# Side-chain preferences of a nanobody modelled against RimM

The starting design was a 122-residue nanobody (VHH) that sat with its CDR2 and neighboring framework across the strands of the 16S rRNA processing protein RimM, and its CDR3 along an adjoining target loop. All structures and changes in binding were computed, and none was checked by measurement.

Target sequence: MAIFDDLRALYDNGWDASFDYKGQVCGIFPNSVYDIVVVLGDNKFKVSSFDELISLQIKGKTLLEIMSEVEVQYG

Starting nanobody: QVQLQESGGGLVQPGGSLRLSCAASGFTSSISSMSWVRQAPGEGREWVSSIMLYNGFAFYDDSVKGRFTIARDNVKNTLYLLMDSLKSDDTAVYYCTTKTFVRSTGKAVDVWGQGTQVTVSS

Predicted starting complex, target first:
């Protein structure tokens, strides 16, 4: 719930995020509400809505699940 | 306010190298990340690389990974993009960007430099 609210705030306000997940450097970089770049280790994704953003998966985990396991830096 | 000024672009042959610089000035204590974005003529803007300033995490588009290096000199408030093994596809205007926030809303606003031209041709 807190991660969902934080991600909604990032999306609505256009701020970046970064975190380390199992030794992989990850980042979220909104260019607009229709163009968000997400980097999860060696994988890059471009999504065009909040629904797409929260639906992203890598190796069977959603972005929200991954972010709940780590310390996320916003800003 | 934050102001960005790029330099270091030029004409190089394929396989060559360039180092781009972006000097940040003004109210820079509020910025948390810096990025490079490029635009070839008649095309949309393409994200190239970003660095988070407080933890140093660097991120790269697949097309430049292994060839480009983003770095920042915190003392000089200068962002660099070291470009090696340049290809003709790297030809573009390269912009330095950052985000700052609108105090009354907390929303991010993009700040862009003027751009510096990189041309890779034989």
């Amino acid at each position: 719930m807190a991660i969902f609210d934080d991600l909604r705030a990032l999306y609505d306000n256009g701020w970046d995020a970064s975190f380390d997940y199992k030794g992989q450097v990850c980042g979220i970089f909104p260019n607009s509400v229709y163009d968000i770049v997400v980097v999860l280790g060696d994988n890059k994704f471009k999504v065009s809505s909040f629904d797409e953003l929260i639906s992203l998966q890598i190796k069977g985990k959603t972005l929200l699940e991954i972010m709940s396991e780590v310390e996320v830096q916003y800003g | 306010q934050v102001q960005l000024q790029e330099s270091g672009g030029g004409l190089v042959q394929p396989g060559g190298s360039l180092r781009l610089s972006c000097a940040a000035s003004g109210f820079t204590s509020s910025i948390s990340s810096m990025s490079w974005v490029r635009q070839a003529p008649g095309e949309g803007r393409e994200w190239v690389s970003s660095i988070m300033l407080y933890n140093g995490f660097a991120f790269y588009d697949d097309s430049v990974k292994g060839r480009f290096t983003i770095a920042r000199d915190n003392v000089k408030n200068t962002l660099y993009l070291l470009m090696d093994s340049l290809k003709s596809d790297d030809t573009a205007v390269y912009y330095c960007t950052t985000k700052t926030f609108v105090r009354s809303t907390g929303k991010a606003v993009d700040v862009w430099g003027q751009g510096t031209q990189v041309t890779v041709s034989s």

Numbering is sequential along each chain and follows no antibody scheme. The binder's M52, F57 and F59 covered a strand surface that included RimM's F19, V25 and F29, while framework D61 paired with target K44. The binder's S33, K99, F101 and A108 gathered around the target's G14–W15–D16 loop. Each trial was made on, and compared with, the best design so far, called the current lead.

## The D16 loop and neighboring strands

In trial 1, the predicted outcome of K99→H was a loss of binding. This CDR3 lysine had formed a salt bridge with target D16 and hydrogen bonds to the backbone of target G14 and P30. The variant could not be placed reliably, but a shorter, mostly neutral histidine probably could not serve the same partners.

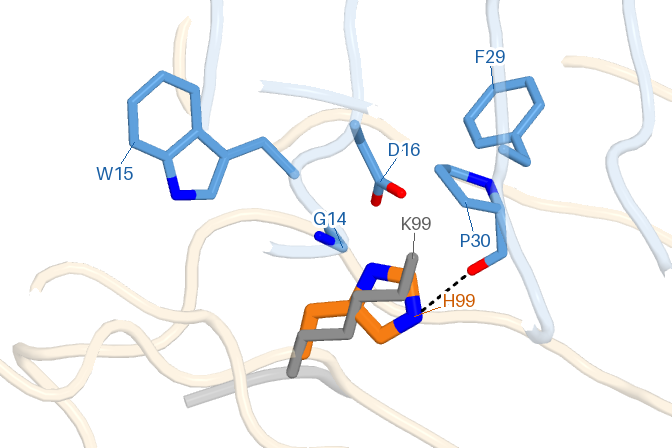
K99→H beside target G14, D16 and P30, with the old side chain in gray, the new one in orange and target residues in blue. Each close-up shows one of several predicted models, with close polar atoms joined by dashes; the discussion ignores those that don't recur across predictions.

With K99→E in place in trial 2, the modelled binder fell far below the current lead. No dependable pose emerged. A carboxylate would be expected to repel target D16 and cannot donate hydrogen bonds to backbone carbonyls, which may explain why it cost more than histidine.

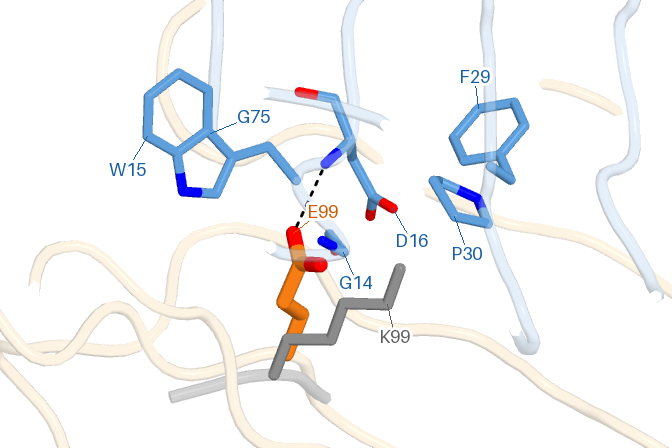
K99→E with target G14, W15, D16 and P30.

Trial 3 examined F57→I, which impaired predicted binding. The CDR2 phenylalanine had rested against target F19, D20 and V25. The position of isoleucine remained uncertain, although a smaller, branched side chain plausibly covered these strands less well than a flat ring.

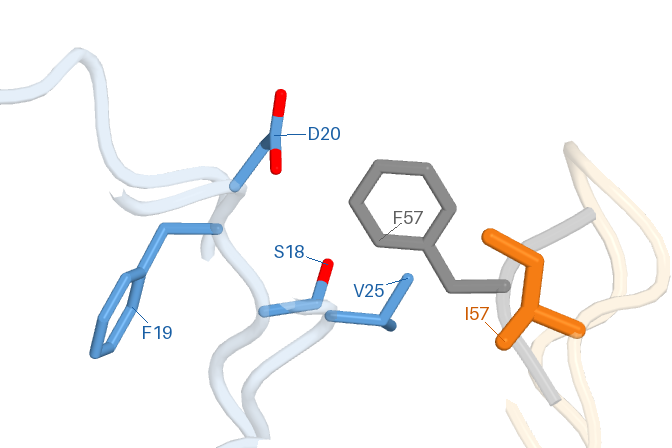
F57→I near target F19, D20 and V25.

Swapping in S33→H in trial 4 left the nanobody a weaker predicted binder. The CDR1 serine had hydrogen-bonded to target D16. The bulkier, rigid imidazole may have been unable to reproduce that geometry, but the modelled complex was too uncertain to show this.

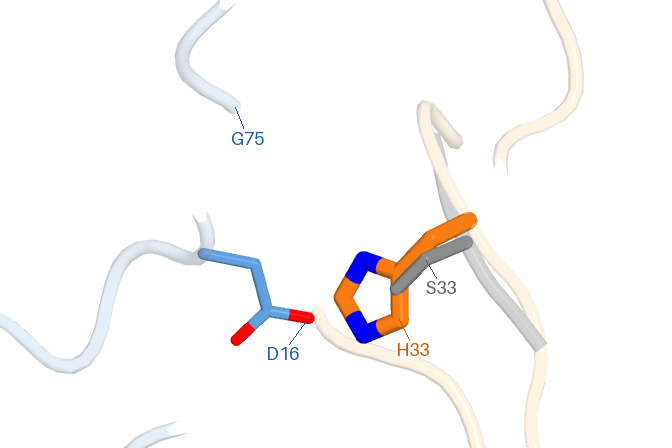
S33→H with target D16 and G75.

When T100→D was introduced in trial 5, computed binding was essentially unchanged. The CDR3 threonine had only grazed target W15, and aspartate made no consistent contact, as befits a position peripheral to the interface. The replacement was not kept.

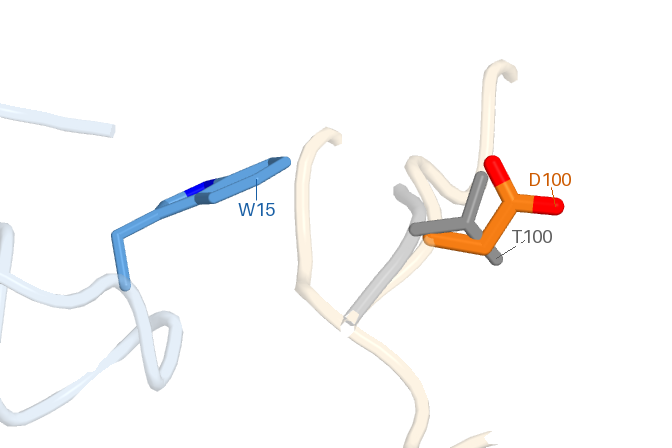
T100→D beside target W15.

In trial 6, the result of F59→V was a large predicted loss. The CDR2 ring had spanned target V25, C26, G27, F29 and V39. Glycine leaves room on a strand surface for an aromatic partner, and valine was probably too small to fill it, although no trustworthy pose was obtained.

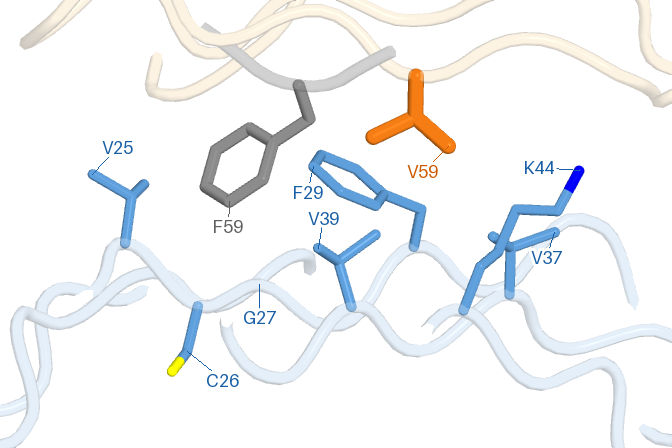
F59→V with target V25, G27, F29 and V39.

Carrying A108→W in trial 7, the binder was predicted to underperform the current lead by a wide margin. The CDR3 alanine had nestled against target G14 and W15, with its backbone hydrogen-bonded to that of target N13. The variant's placement was unresolved, but an indole was likely too bulky for so close an approach.

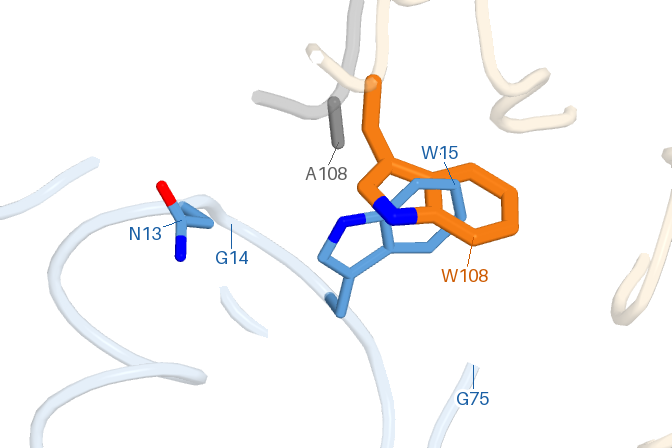
A108→W, laid onto the earlier design's pose, near target N13, G14 and W15.

Trial 8 tested K99→Y, which severely impaired computed binding. The model again gave no reliable arrangement. Tyrosine, like histidine and glutamate, lacks lysine's flexible, positively charged tip, suggesting that the site between target G14, D16 and P30 favored that feature. The starting design remained the current lead.

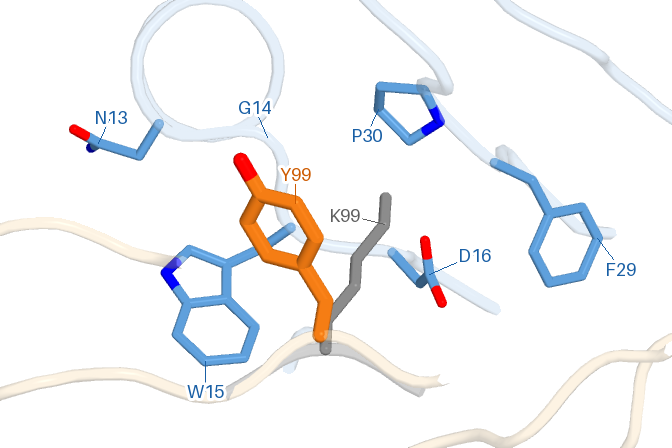
K99→Y, superimposed on the earlier design's pose, with target G14, D16 and P30.

## Around W15 and F29

In trial 9, swapping in F101→P made the nanobody a far stronger predicted binder. Proline lay against target W15, as phenylalanine had, and the binder's K99 now touched W15 as well. This modest change in contacts did not fully explain the gain. Proline restricts the backbone and stacks well on aromatic rings, so it may have held CDR3 in a suitable shape. The variant became the current lead.

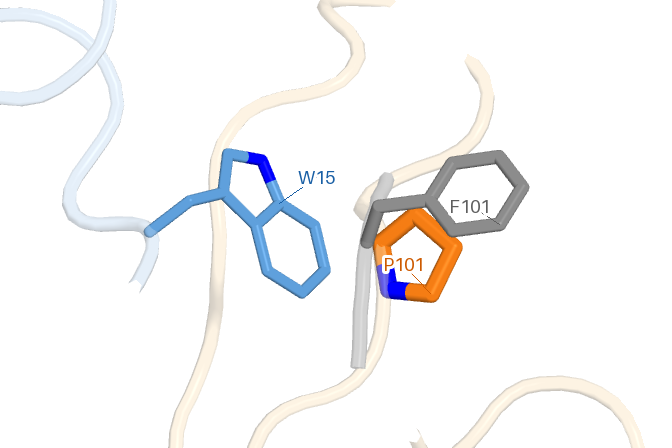
F101→P beside target W15.

When S33→R was added in trial 10, predicted binding stayed about the same. Arginine exchanged serine's hydrogen bond to target D16 for a salt bridge and reached target F29. However, the binder's W47, S50 and M52 lost their packing against target K44, F29 and D16, respectively. Gains and losses may have cancelled, and serine was retained.

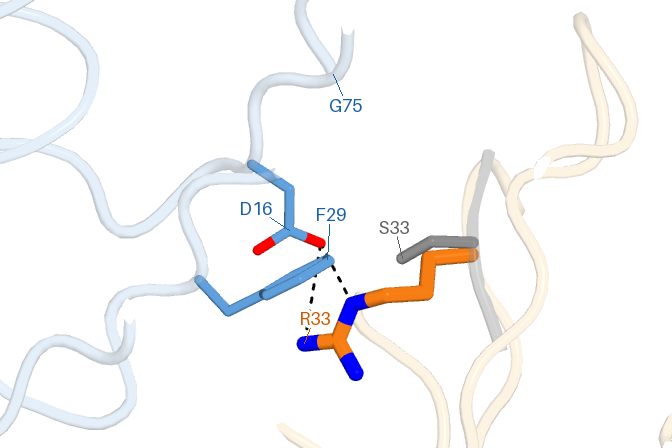
S33→R with target D16, F29 and G75.

The computed effect of S50→W in trial 11 was an improvement in binding. The CDR2 serine had touched only target F29, whereas tryptophan extended to target V37. Nearby, the binder's W47 gave up target K44 and met target N31. Fuller burial of the hydrophobic strand surface was a likely cause, and W50 joined P101 in the current lead.

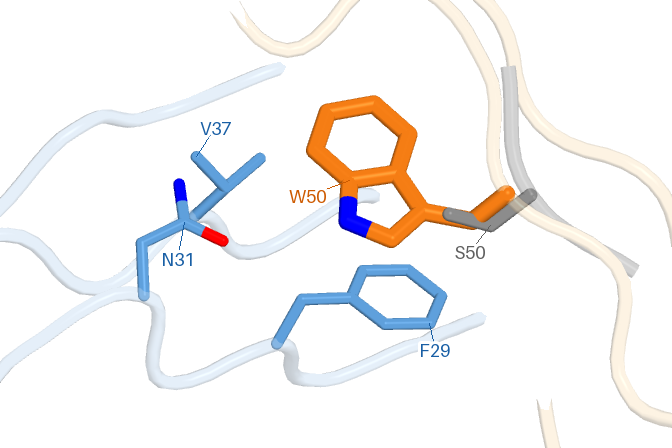
S50→W with target F29, N31 and V37.

## The C-terminal G75 and the N13–D16 segment

With S32→I in place in trial 12, the modelled binder lagged far behind the current lead. The CDR1 serine had lain against target G75 and hydrogen-bonded to its backbone. Isoleucine made no lasting contact, and the binder's M52 lost a contact with target A17. The missing hydroxyl probably released a polar anchor at the end of the target chain.

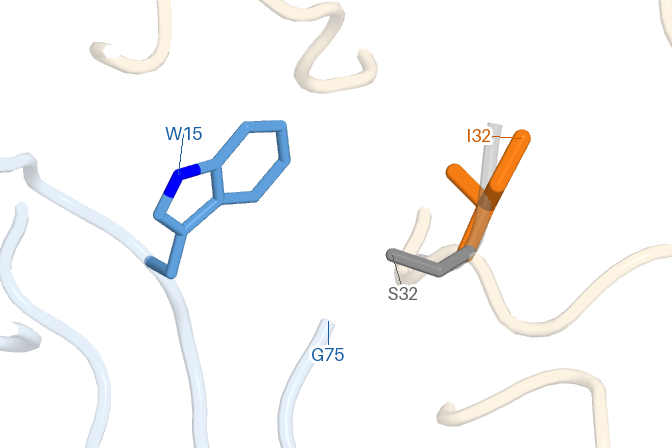
S32→I with target W15 and G75.

Trial 13 turned to S33→V, which reduced predicted binding. Valine still touched target D16 but could not hydrogen-bond to it, and the binder's M52 lost contact with target D16 and A17. Together with the histidine and arginine results, this suggested that position 33 needed a well-placed polar partner for D16 more than a particular size.

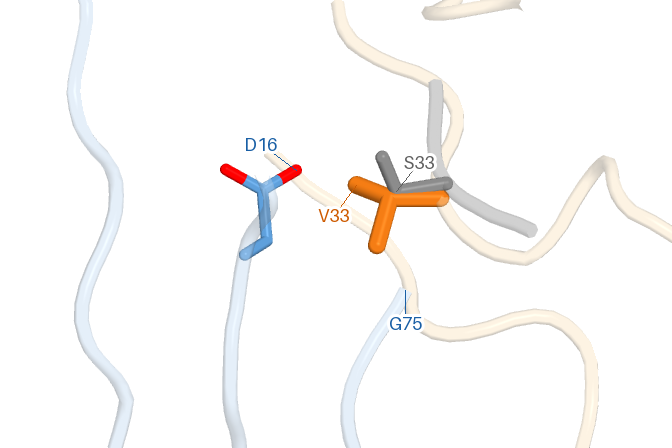
S33→V near target D16 and G75.

Introducing A108→T in trial 14 gave a weaker binder in the prediction. Threonine kept the backbone pairing with target N13 and even added a hydrogen bond to that residue's backbone. It stayed against target W15 but no longer met G14, and the binder's K99 lost its contact with W15. The extra bond apparently did not compensate for a poorer fit.

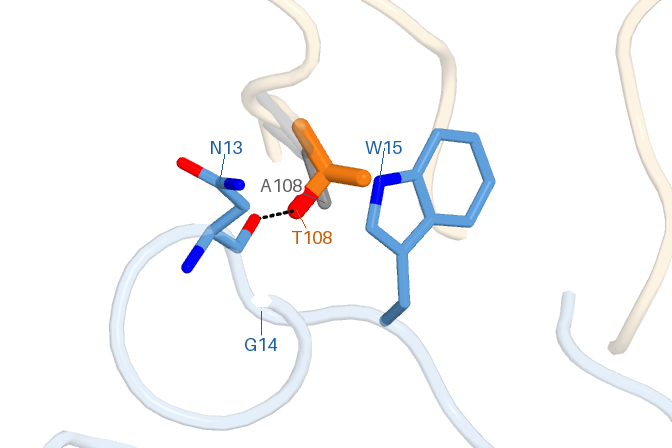
A108→T with target N13, G14 and W15.

When A108→W was repeated in trial 15, now alongside W50 and P101, computed binding was greatly weakened. Tryptophan touched target W15 but lost the backbone bond to N13 and the contact with G14. The binder's M52, K99 and P101 also lost packing against target F29, D16 and W15, respectively, although its W50 gained a hydrogen bond to target N31. Bulk here seemed to disturb much of the interface, and alanine was kept.

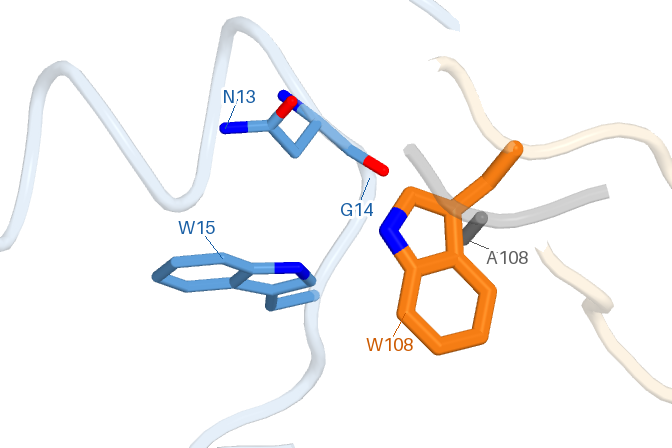
A108→W beside target N13, G14 and W15.

## The edges at Q73 and N31

In trial 16, the predicted outcome of Y54→N/D110→F was improved binding. In CDR2, tyrosine had leaned on target Q73, whereas asparagine only brushed target S18 and Q73. In CDR3, aspartate had lacked a steady partner, whereas phenylalanine settled against target N31. The binder's M52 lost its contact with target A17. The new packing, or the removal of a negative charge near an acidic target, may have helped, but neither replacement was tested alone. Both were carried forward.

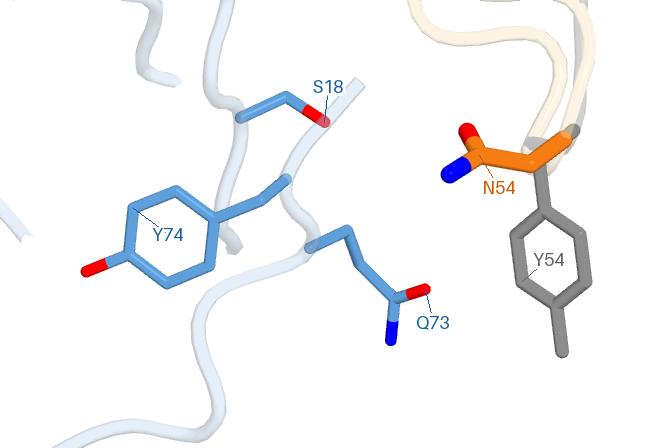
Y54→N with target S18, Q73 and Y74.

## The complete interface

The highest-ranked design was S50→W/Y54→N/F101→P/D110→F. It was predicted to bind far better than the start, with a confidently modelled interface.

Final nanobody: QVQLQESGGGLVQPGGSLRLSCAASGFTSSISSMSWVRQAPGEGREWVSWIMLNNGFAFYDDSVKGRFTIARDNVKNTLYLLMDSLKSDDTAVYYCTTKTPVRSTGKAVFVWGQGTQVTVSS

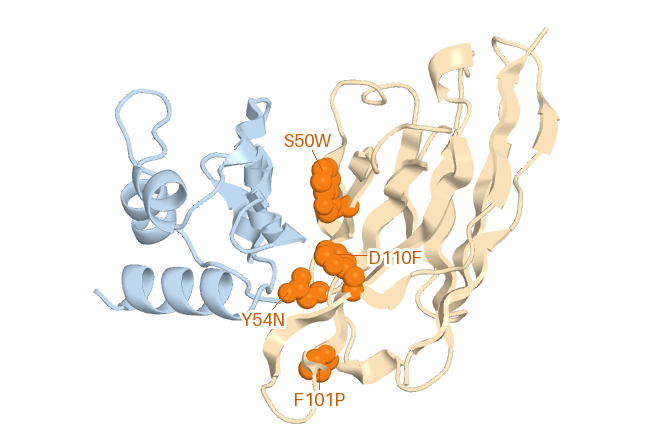
The final complex, with RimM in pale blue, the nanobody in pale orange and side chains that differ from the start as orange spheres.

Over RimM's strands, the predictions favored broad aromatic side chains on the binder: W50 on target F29 and V37, F57 on target F19 and V25, and F59 across target G27. Framework D61 and K65 bordered this patch with salt bridges to target K44 and D42, although neither was varied.

Around RimM's loops, they favored precise polar contacts and a compact fit. The binder did best with lysine at 99 for target D16 and the nearby backbone, proline at 101 against target W15, and alanine at 108 beside target N13 and G14. Serine suited position 32, facing target G75, and either serine or arginine suited position 33, facing target D16. The binder's N54 and F110 were supported only as a pair.

The predictions argued against small aliphatic residues at binder positions 57 and 59, loss of the positive charge at 99, nonpolar branches at 32 or 33, histidine at 33, and added bulk at 108.